# Mutating a minibinder against a RidA family protein

The target is a RidA family protein, modelled with this sequence: MARRLGEPDHISAQGVELYTPPWCYHPTGTWSMMSKRGNTLYISGLRGIHPETSELVAIESNGRHDGPLRESPAYPRVLKAFQNMQMIIEAAGATLSDCLRLVVYTTDMAQYRPLVNEAQREIWGDVPFPPRSIVEVARLNQDDIVEVESTFAVPA

The site lies mostly on the target's loops, including the stretches from Thr20 to Gly29, Pro51 to Glu55 and Arg139 to Asp143.

The starting binder, a helical protein of 82 residues with no reliable predicted pose on the target, has this sequence: NRKPTLARLKEAVKQLFRSLEFRLKRIKRHGDEETYQKAKKSIDEAREYAKTHTPEETLKKIHEVLKELHKYFMEIVEKAEQ

All structures and binding changes here come from a model's assessment of each interface, not from measurement. Each design mutates the current lead, the best binder so far, beginning with this one.

## Design 1

True or false: do Asn1 to Glu and Leu66 to Ala change the starting binder's hold on the target very little?

Prediction: False; binding improves, and this design becomes the current lead. A pose emerges in which Glu1, in the binder's opening loop, touches target Ile59 and forms a salt bridge with target Arg77. Ala66, in helix 3, rests against target Thr53. Either mutation could be responsible.

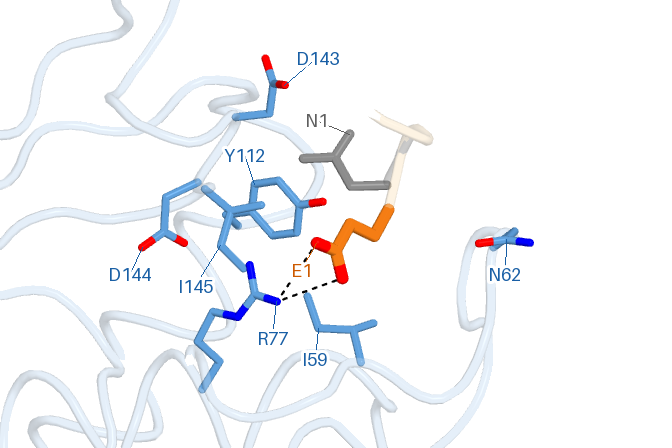
Asn1 to Glu, with the old side chain gray, the new one orange and target residues, including Ile59 and Arg77, blue. These views use one predicted model apiece and draw its polar contacts as dashes; the discussion ignores those that don't recur across predictions.

## Design 2

How would Arg23 to Leu and His63 to Lys change the binder's engagement with the target?

Prediction: They weaken it greatly and are dropped. In the current lead, Arg23 of helix 1 lies against target His26 and hydrogen-bonds to the target's Pro51 backbone. His63 of helix 3 bonds to the target's Thr53 backbone and touches its Glu55. The variant cannot be placed reliably, perhaps because one or both bonds help locate the binder.

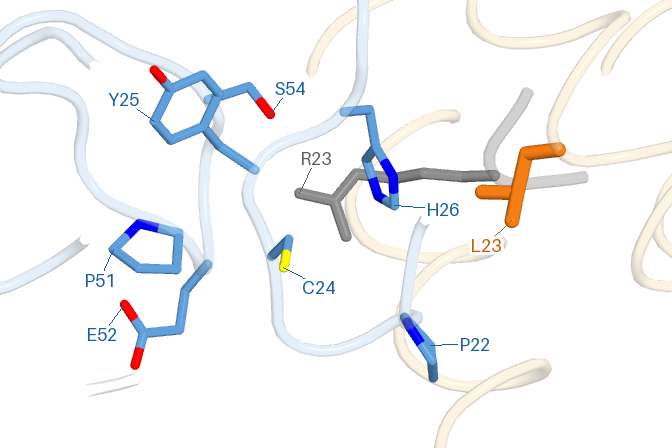
Arg23 to Leu, near target His26, Pro51 and Ser54.

## Design 3

How would you characterise the effect of Arg26 to Ser on binding?

Prediction: Favourable; binding improves, and Ser26 is kept. In helix 1, Arg26 forms a salt bridge with target Asp9 and a hydrogen bond to the backbone of target Thr20. Serine gives up both and sits against target Pro22. A small side chain may let the helix settle better against this loop.

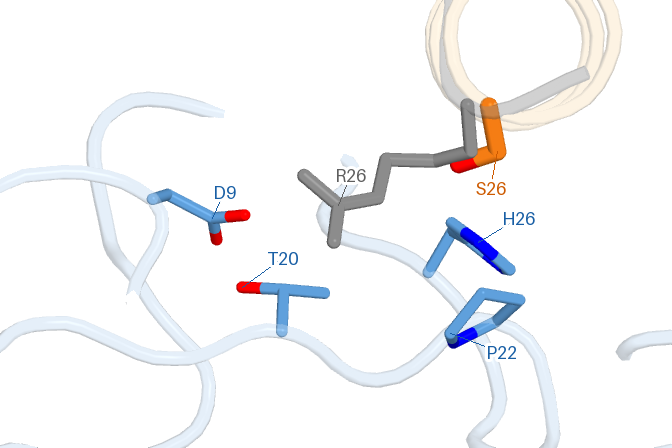
Arg26 to Ser, with target Asp9, Thr20, Pro22 and His26.

## Design 4

In the model, do Pro4 to Lys and Gln15 to Ser tighten or loosen the complex?

Prediction: They loosen it severely, so the current lead stands. Pro4, in the opening loop, only grazes target Asp143, whereas Gln15 in helix 1 touches target Thr28 and hydrogen-bonds to target Asn141. The variant has no dependable pose. Serine may be too short to span those partners, though the proline's loss could also matter.

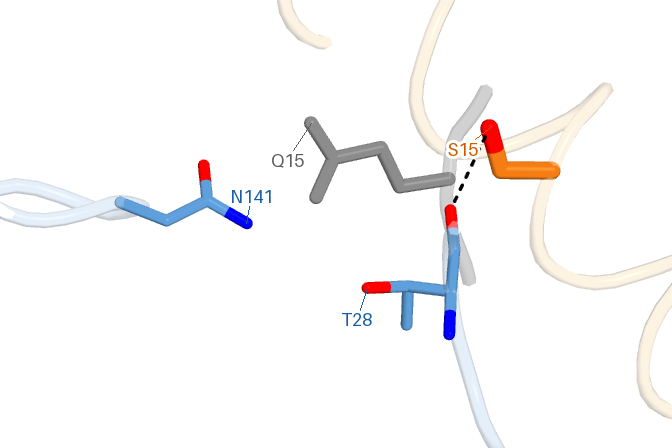
Gln15 to Ser, beside target Thr28 and Asn141.

## Design 5

Do Lys67 to Ala and Phe73 to Leu undermine what the current lead already does well?

Prediction: No, they build on it, and both are carried forward. In helix 3, Ala67 keeps a backbone-to-backbone hydrogen bond with target Glu52 but loses the lysine's contact with target Thr53. Leu73 meets target Pro22, as phenylalanine does.

Elsewhere, binder Ser26 trades target Pro22 for a hydrogen bond to target His26, binder His70 reaches target Pro51, and binder Arg2 approaches the like-charged target Arg139. The smaller side chains may let the interface readjust, but neither can be credited alone.

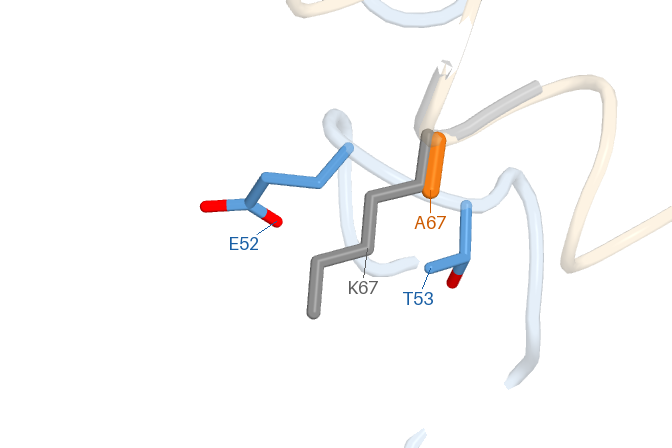
Lys67 to Ala, beside target Glu52 and Thr53.

## Design 6

True or false: compared with the current lead, does Phe22 to Leu change binding very little?

Prediction: True, and the mutation is not adopted. Both side chains reach from helix 1 to target His26 and Pro27, suggesting that this contact needs no aromatic ring. Binder Arg2 no longer sits near target Arg139, with no evident benefit.

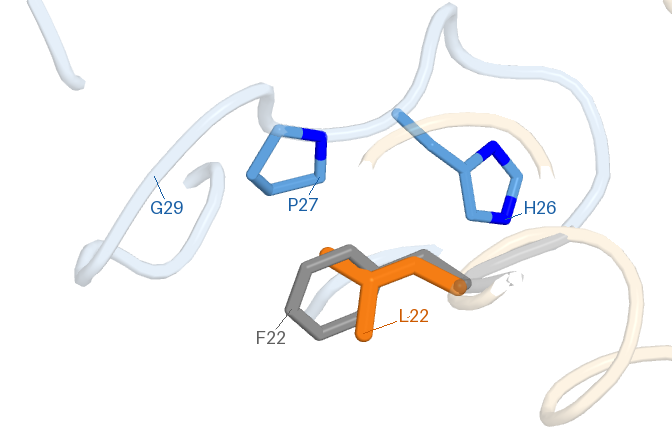
Phe22 to Leu, with target His26, Pro27 and Gly29.

## Design 7

How would Glu1 to Ser and Arg8 to Asp change engagement with the target?

Prediction: They leave it about the same, and the current lead stays. Ser1 loses the salt bridge to target Arg77 and only brushes target Tyr112, Asp143 and Ile145. In helix 1, Arg8 pairs with target Asp143 while lying against the positive target Arg139. Asp8 reverses this, pairing with Arg139 near the negative Asp143. Each charge meets one attraction and one repulsion, which may explain the even result.

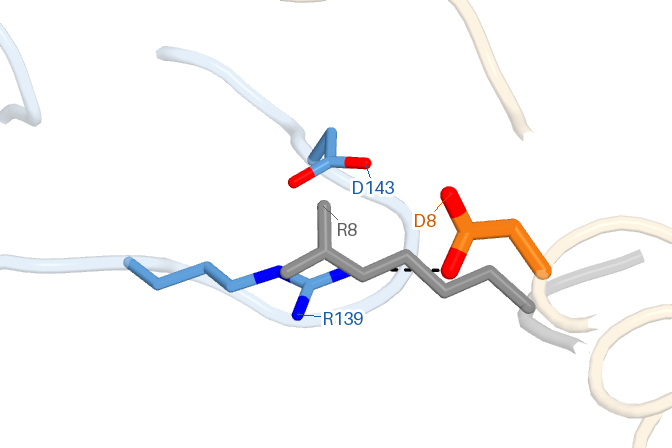
Arg8 to Asp, near target Arg139 and Asp143.

## Design 8

How would you characterise the effect of Phe22 to Asn on binding?

Prediction: Favourable; binding improves, and Asn22 joins the current lead. Asparagine stays against target His26 and replaces packing on target Pro27 with a hydrogen bond to its backbone. Binder His70 loses contact with target Pro51. A polar side chain plausibly suits this loop's accessible backbone better than phenylalanine or leucine.

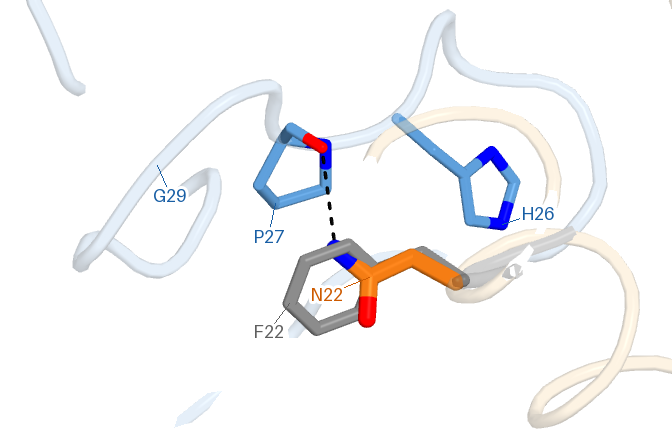
Phe22 to Asn, with target His26, Pro27 and Gly29.

## Design 9

In the model, do Met74 to Arg and Glu78 to Asp tighten or loosen the complex?

Prediction: They loosen it sharply, and neither is kept. In the current lead's helix 3, Met74 lies against target Trp23 and Glu78 against target Met1. The variant finds no reliable placement. Adding charge at a hydrophobic contact is a likely cause, although shortening Glu78 may contribute.

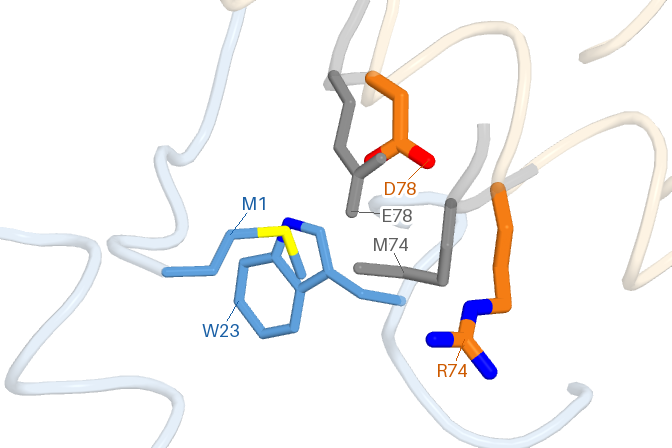
Met74 to Arg and Glu78 to Asp, with target Met1 and Trp23.

## Design 10

Does Leu73 to Arg undermine what the current lead does well?

Prediction: Yes, severely, so leucine stays. Arginine still touches target Pro22, but target His26 loses both its packing with binder Asn22 and its hydrogen bond with binder Ser26. A long, charged residue on this nonpolar patch seems to disturb the neighbouring helix's contacts.

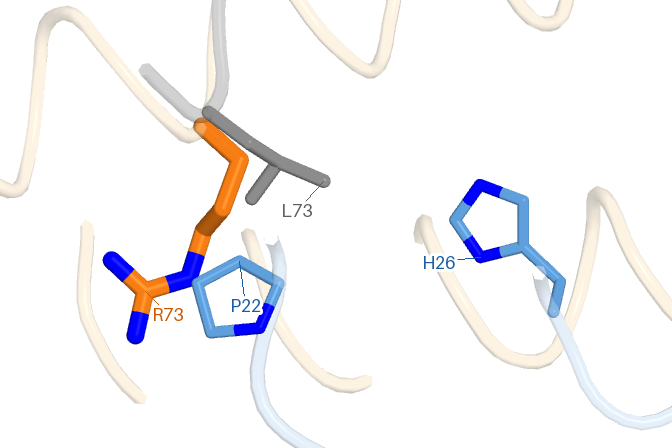
Leu73 to Arg, near target Pro22 and His26.

## Design 11

True or false: compared with the current lead, does His63 to Phe change binding very little?

Prediction: False; binding deteriorates greatly, and histidine is retained. Phenylalanine offers a ring that might lie against target Glu55, but it cannot make histidine's hydrogen bond to the backbone of target Thr53. The pose becomes uncertain, suggesting that this bond is an anchor.

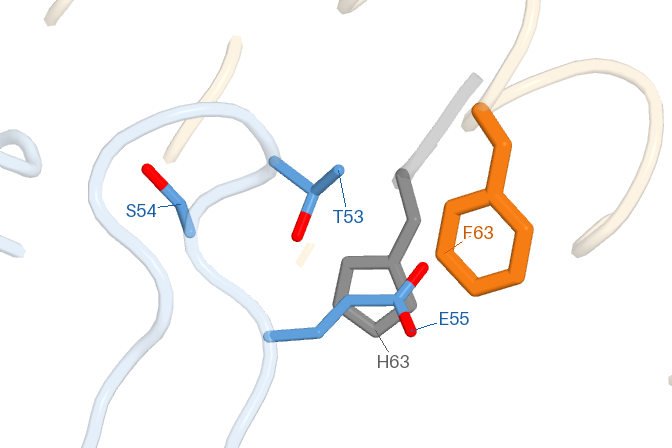
His63 to Phe, with target Thr53, Ser54 and Glu55.

## Design 12

How would Arg8 to Glu and Val77 to Tyr change engagement with the target?

Prediction: They weaken it drastically and are set aside. In the current lead, Arg8 meets target Arg139 and Asp143, and Val77 of helix 3 rests on target Pro22. The variant has no settled pose. Since Design 7 tolerates a negative charge at position 8, crowding by tyrosine is the likelier cause, though it is not tested alone.

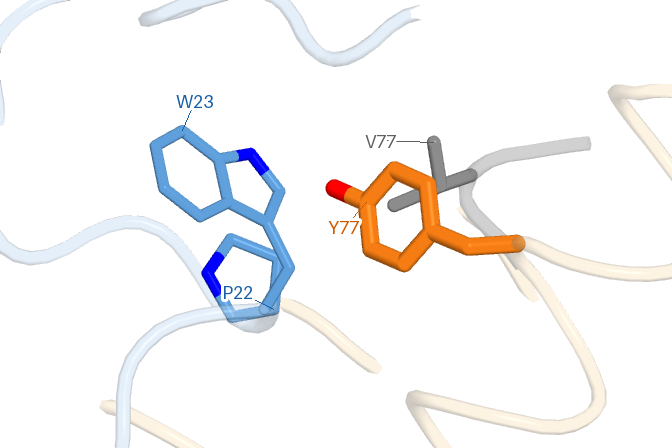
Val77 to Tyr, beside target Pro22 and Trp23.

## Design 13

How would you characterise the effect of Asn22 to Glu on binding?

Prediction: Neutral; binding is essentially unaltered, and Asn22 stays. Glutamate touches target His26 and Pro27 without asparagine's backbone bond. Binder Arg18 and Ser19 lose their bonds to the backbones of target Thr28 and His26, respectively, while Arg18 gains contact with target Gly29. Polarity at position 22 may therefore matter more than any single bond.

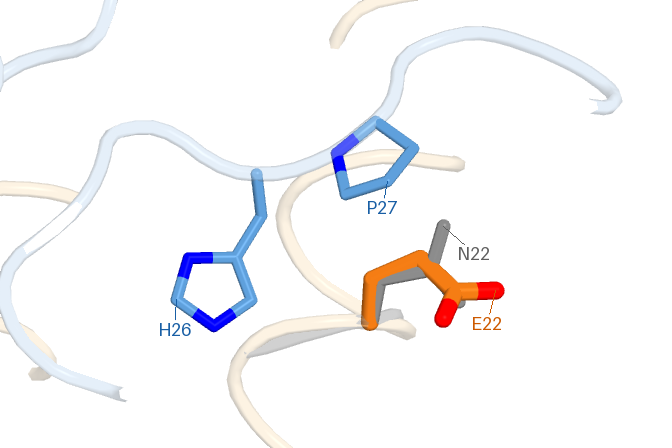
Asn22 to Glu, beside target His26 and Pro27.

## Design 14

In the model, does Glu1 to Phe tighten or loosen the complex?

Prediction: Neither; the complex holds about as well, and Glu1 remains. In the current lead, Glu1 no longer has a consistent target partner. Phenylalanine reaches target Ile59 and Asn62, but contacts from a presumably mobile chain end appear to add little.

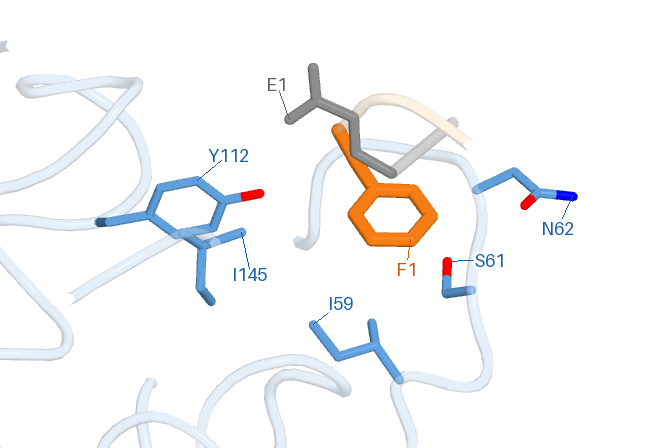
Glu1 to Phe, with target residues including Ile59 and Asn62.

## Design 15

Do Arg8 to Tyr and Ser26 to His undermine what the current lead does well?

Prediction: Yes, by a wide margin, and both are discarded. Tyr8 gives up the salt bridge with target Asp143, instead bonding to target Asn141 and touching both it and Gln142. The binder's new histidine meets target Pro22 in place of serine's hydrogen bond to target His26. The result fits a preference for a small residue at position 26, but the two effects cannot be separated.

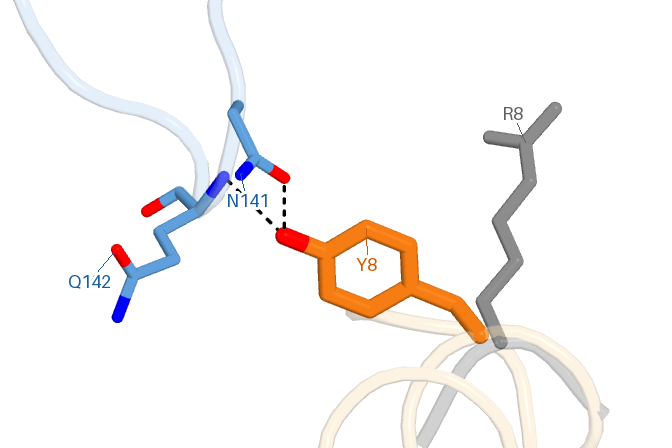
Arg8 to Tyr near target Asn141 and Gln142, with the old binder laid onto the new pose.

## Design 16

True or false: compared with the current lead, do Gln15 to Asn and His63 to Tyr change binding very little?

Prediction: False; binding deteriorates steeply, and the current lead stands. No trustworthy pose remains. The shorter asparagine may not span target Thr28 and Asn141, and tyrosine probably cannot reproduce histidine's bond to the backbone of target Thr53. Design 11 suggests that losing His63 could be enough.

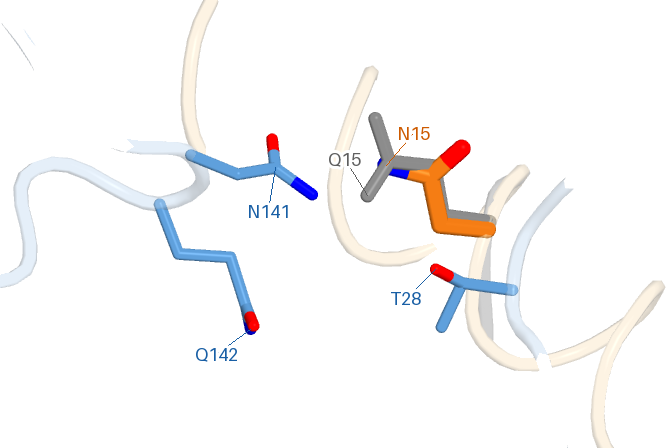
Gln15 to Asn near target Thr28, Asn141 and Gln142, with the variant laid onto the earlier design's pose.

## The best design

Design 8 ranks highest, with predicted binding far better than the start's and a confidently modelled interface. It carries Asn1 to Glu, Phe22 to Asn, Arg26 to Ser, Leu66 to Ala, Lys67 to Ala and Phe73 to Leu.

Its sequence is: ERKPTLARLKEAVKQLFRSLENRLKSIKRHGDEETYQKAKKSIDEAREYAKTHTPEETLKKIHEVAAELHKYLMEIVEKAEQ

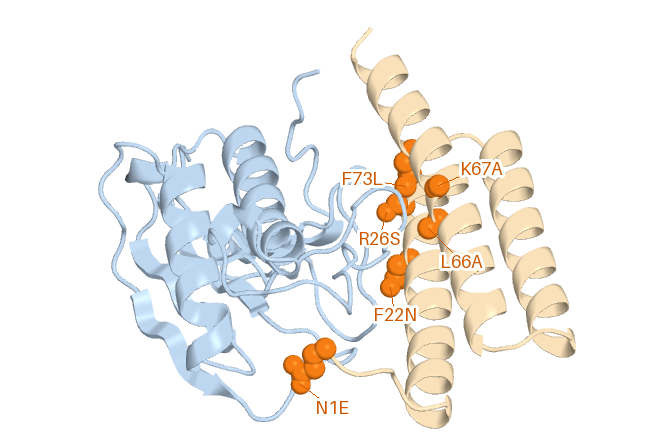
The whole final complex, with the target pale blue, the binder pale orange and side chains that differ from the start as orange spheres.

## What this target wants

Along helix 1, the predictions favour polar side chains that hydrogen-bond to the target's loops. Binder Arg18, Ser19, Asn22 and Arg23 all bond to target backbone, while Gln15 reaches target Asn141 and Arg29 pairs with target Asp9. Position 22 does best when polar, and position 26 with a small serine.

Along helix 3, they favour histidine at 63 and alanines at 66 and 67, facing target Glu52 to Glu55, although each alanine is tested only alongside another mutation. Nonpolar Leu73, Met74 and Val77 cover target Pro22 and Trp23.

The clearest things to avoid are losing the His63 hydrogen bond and putting arginine at 73. Paired mutations also caution against charge at 74, bulk at 26 or 77, shortening Gln15 and replacing Arg23. Position 1 appears permissive, and position 8 can accept aspartate in place of arginine.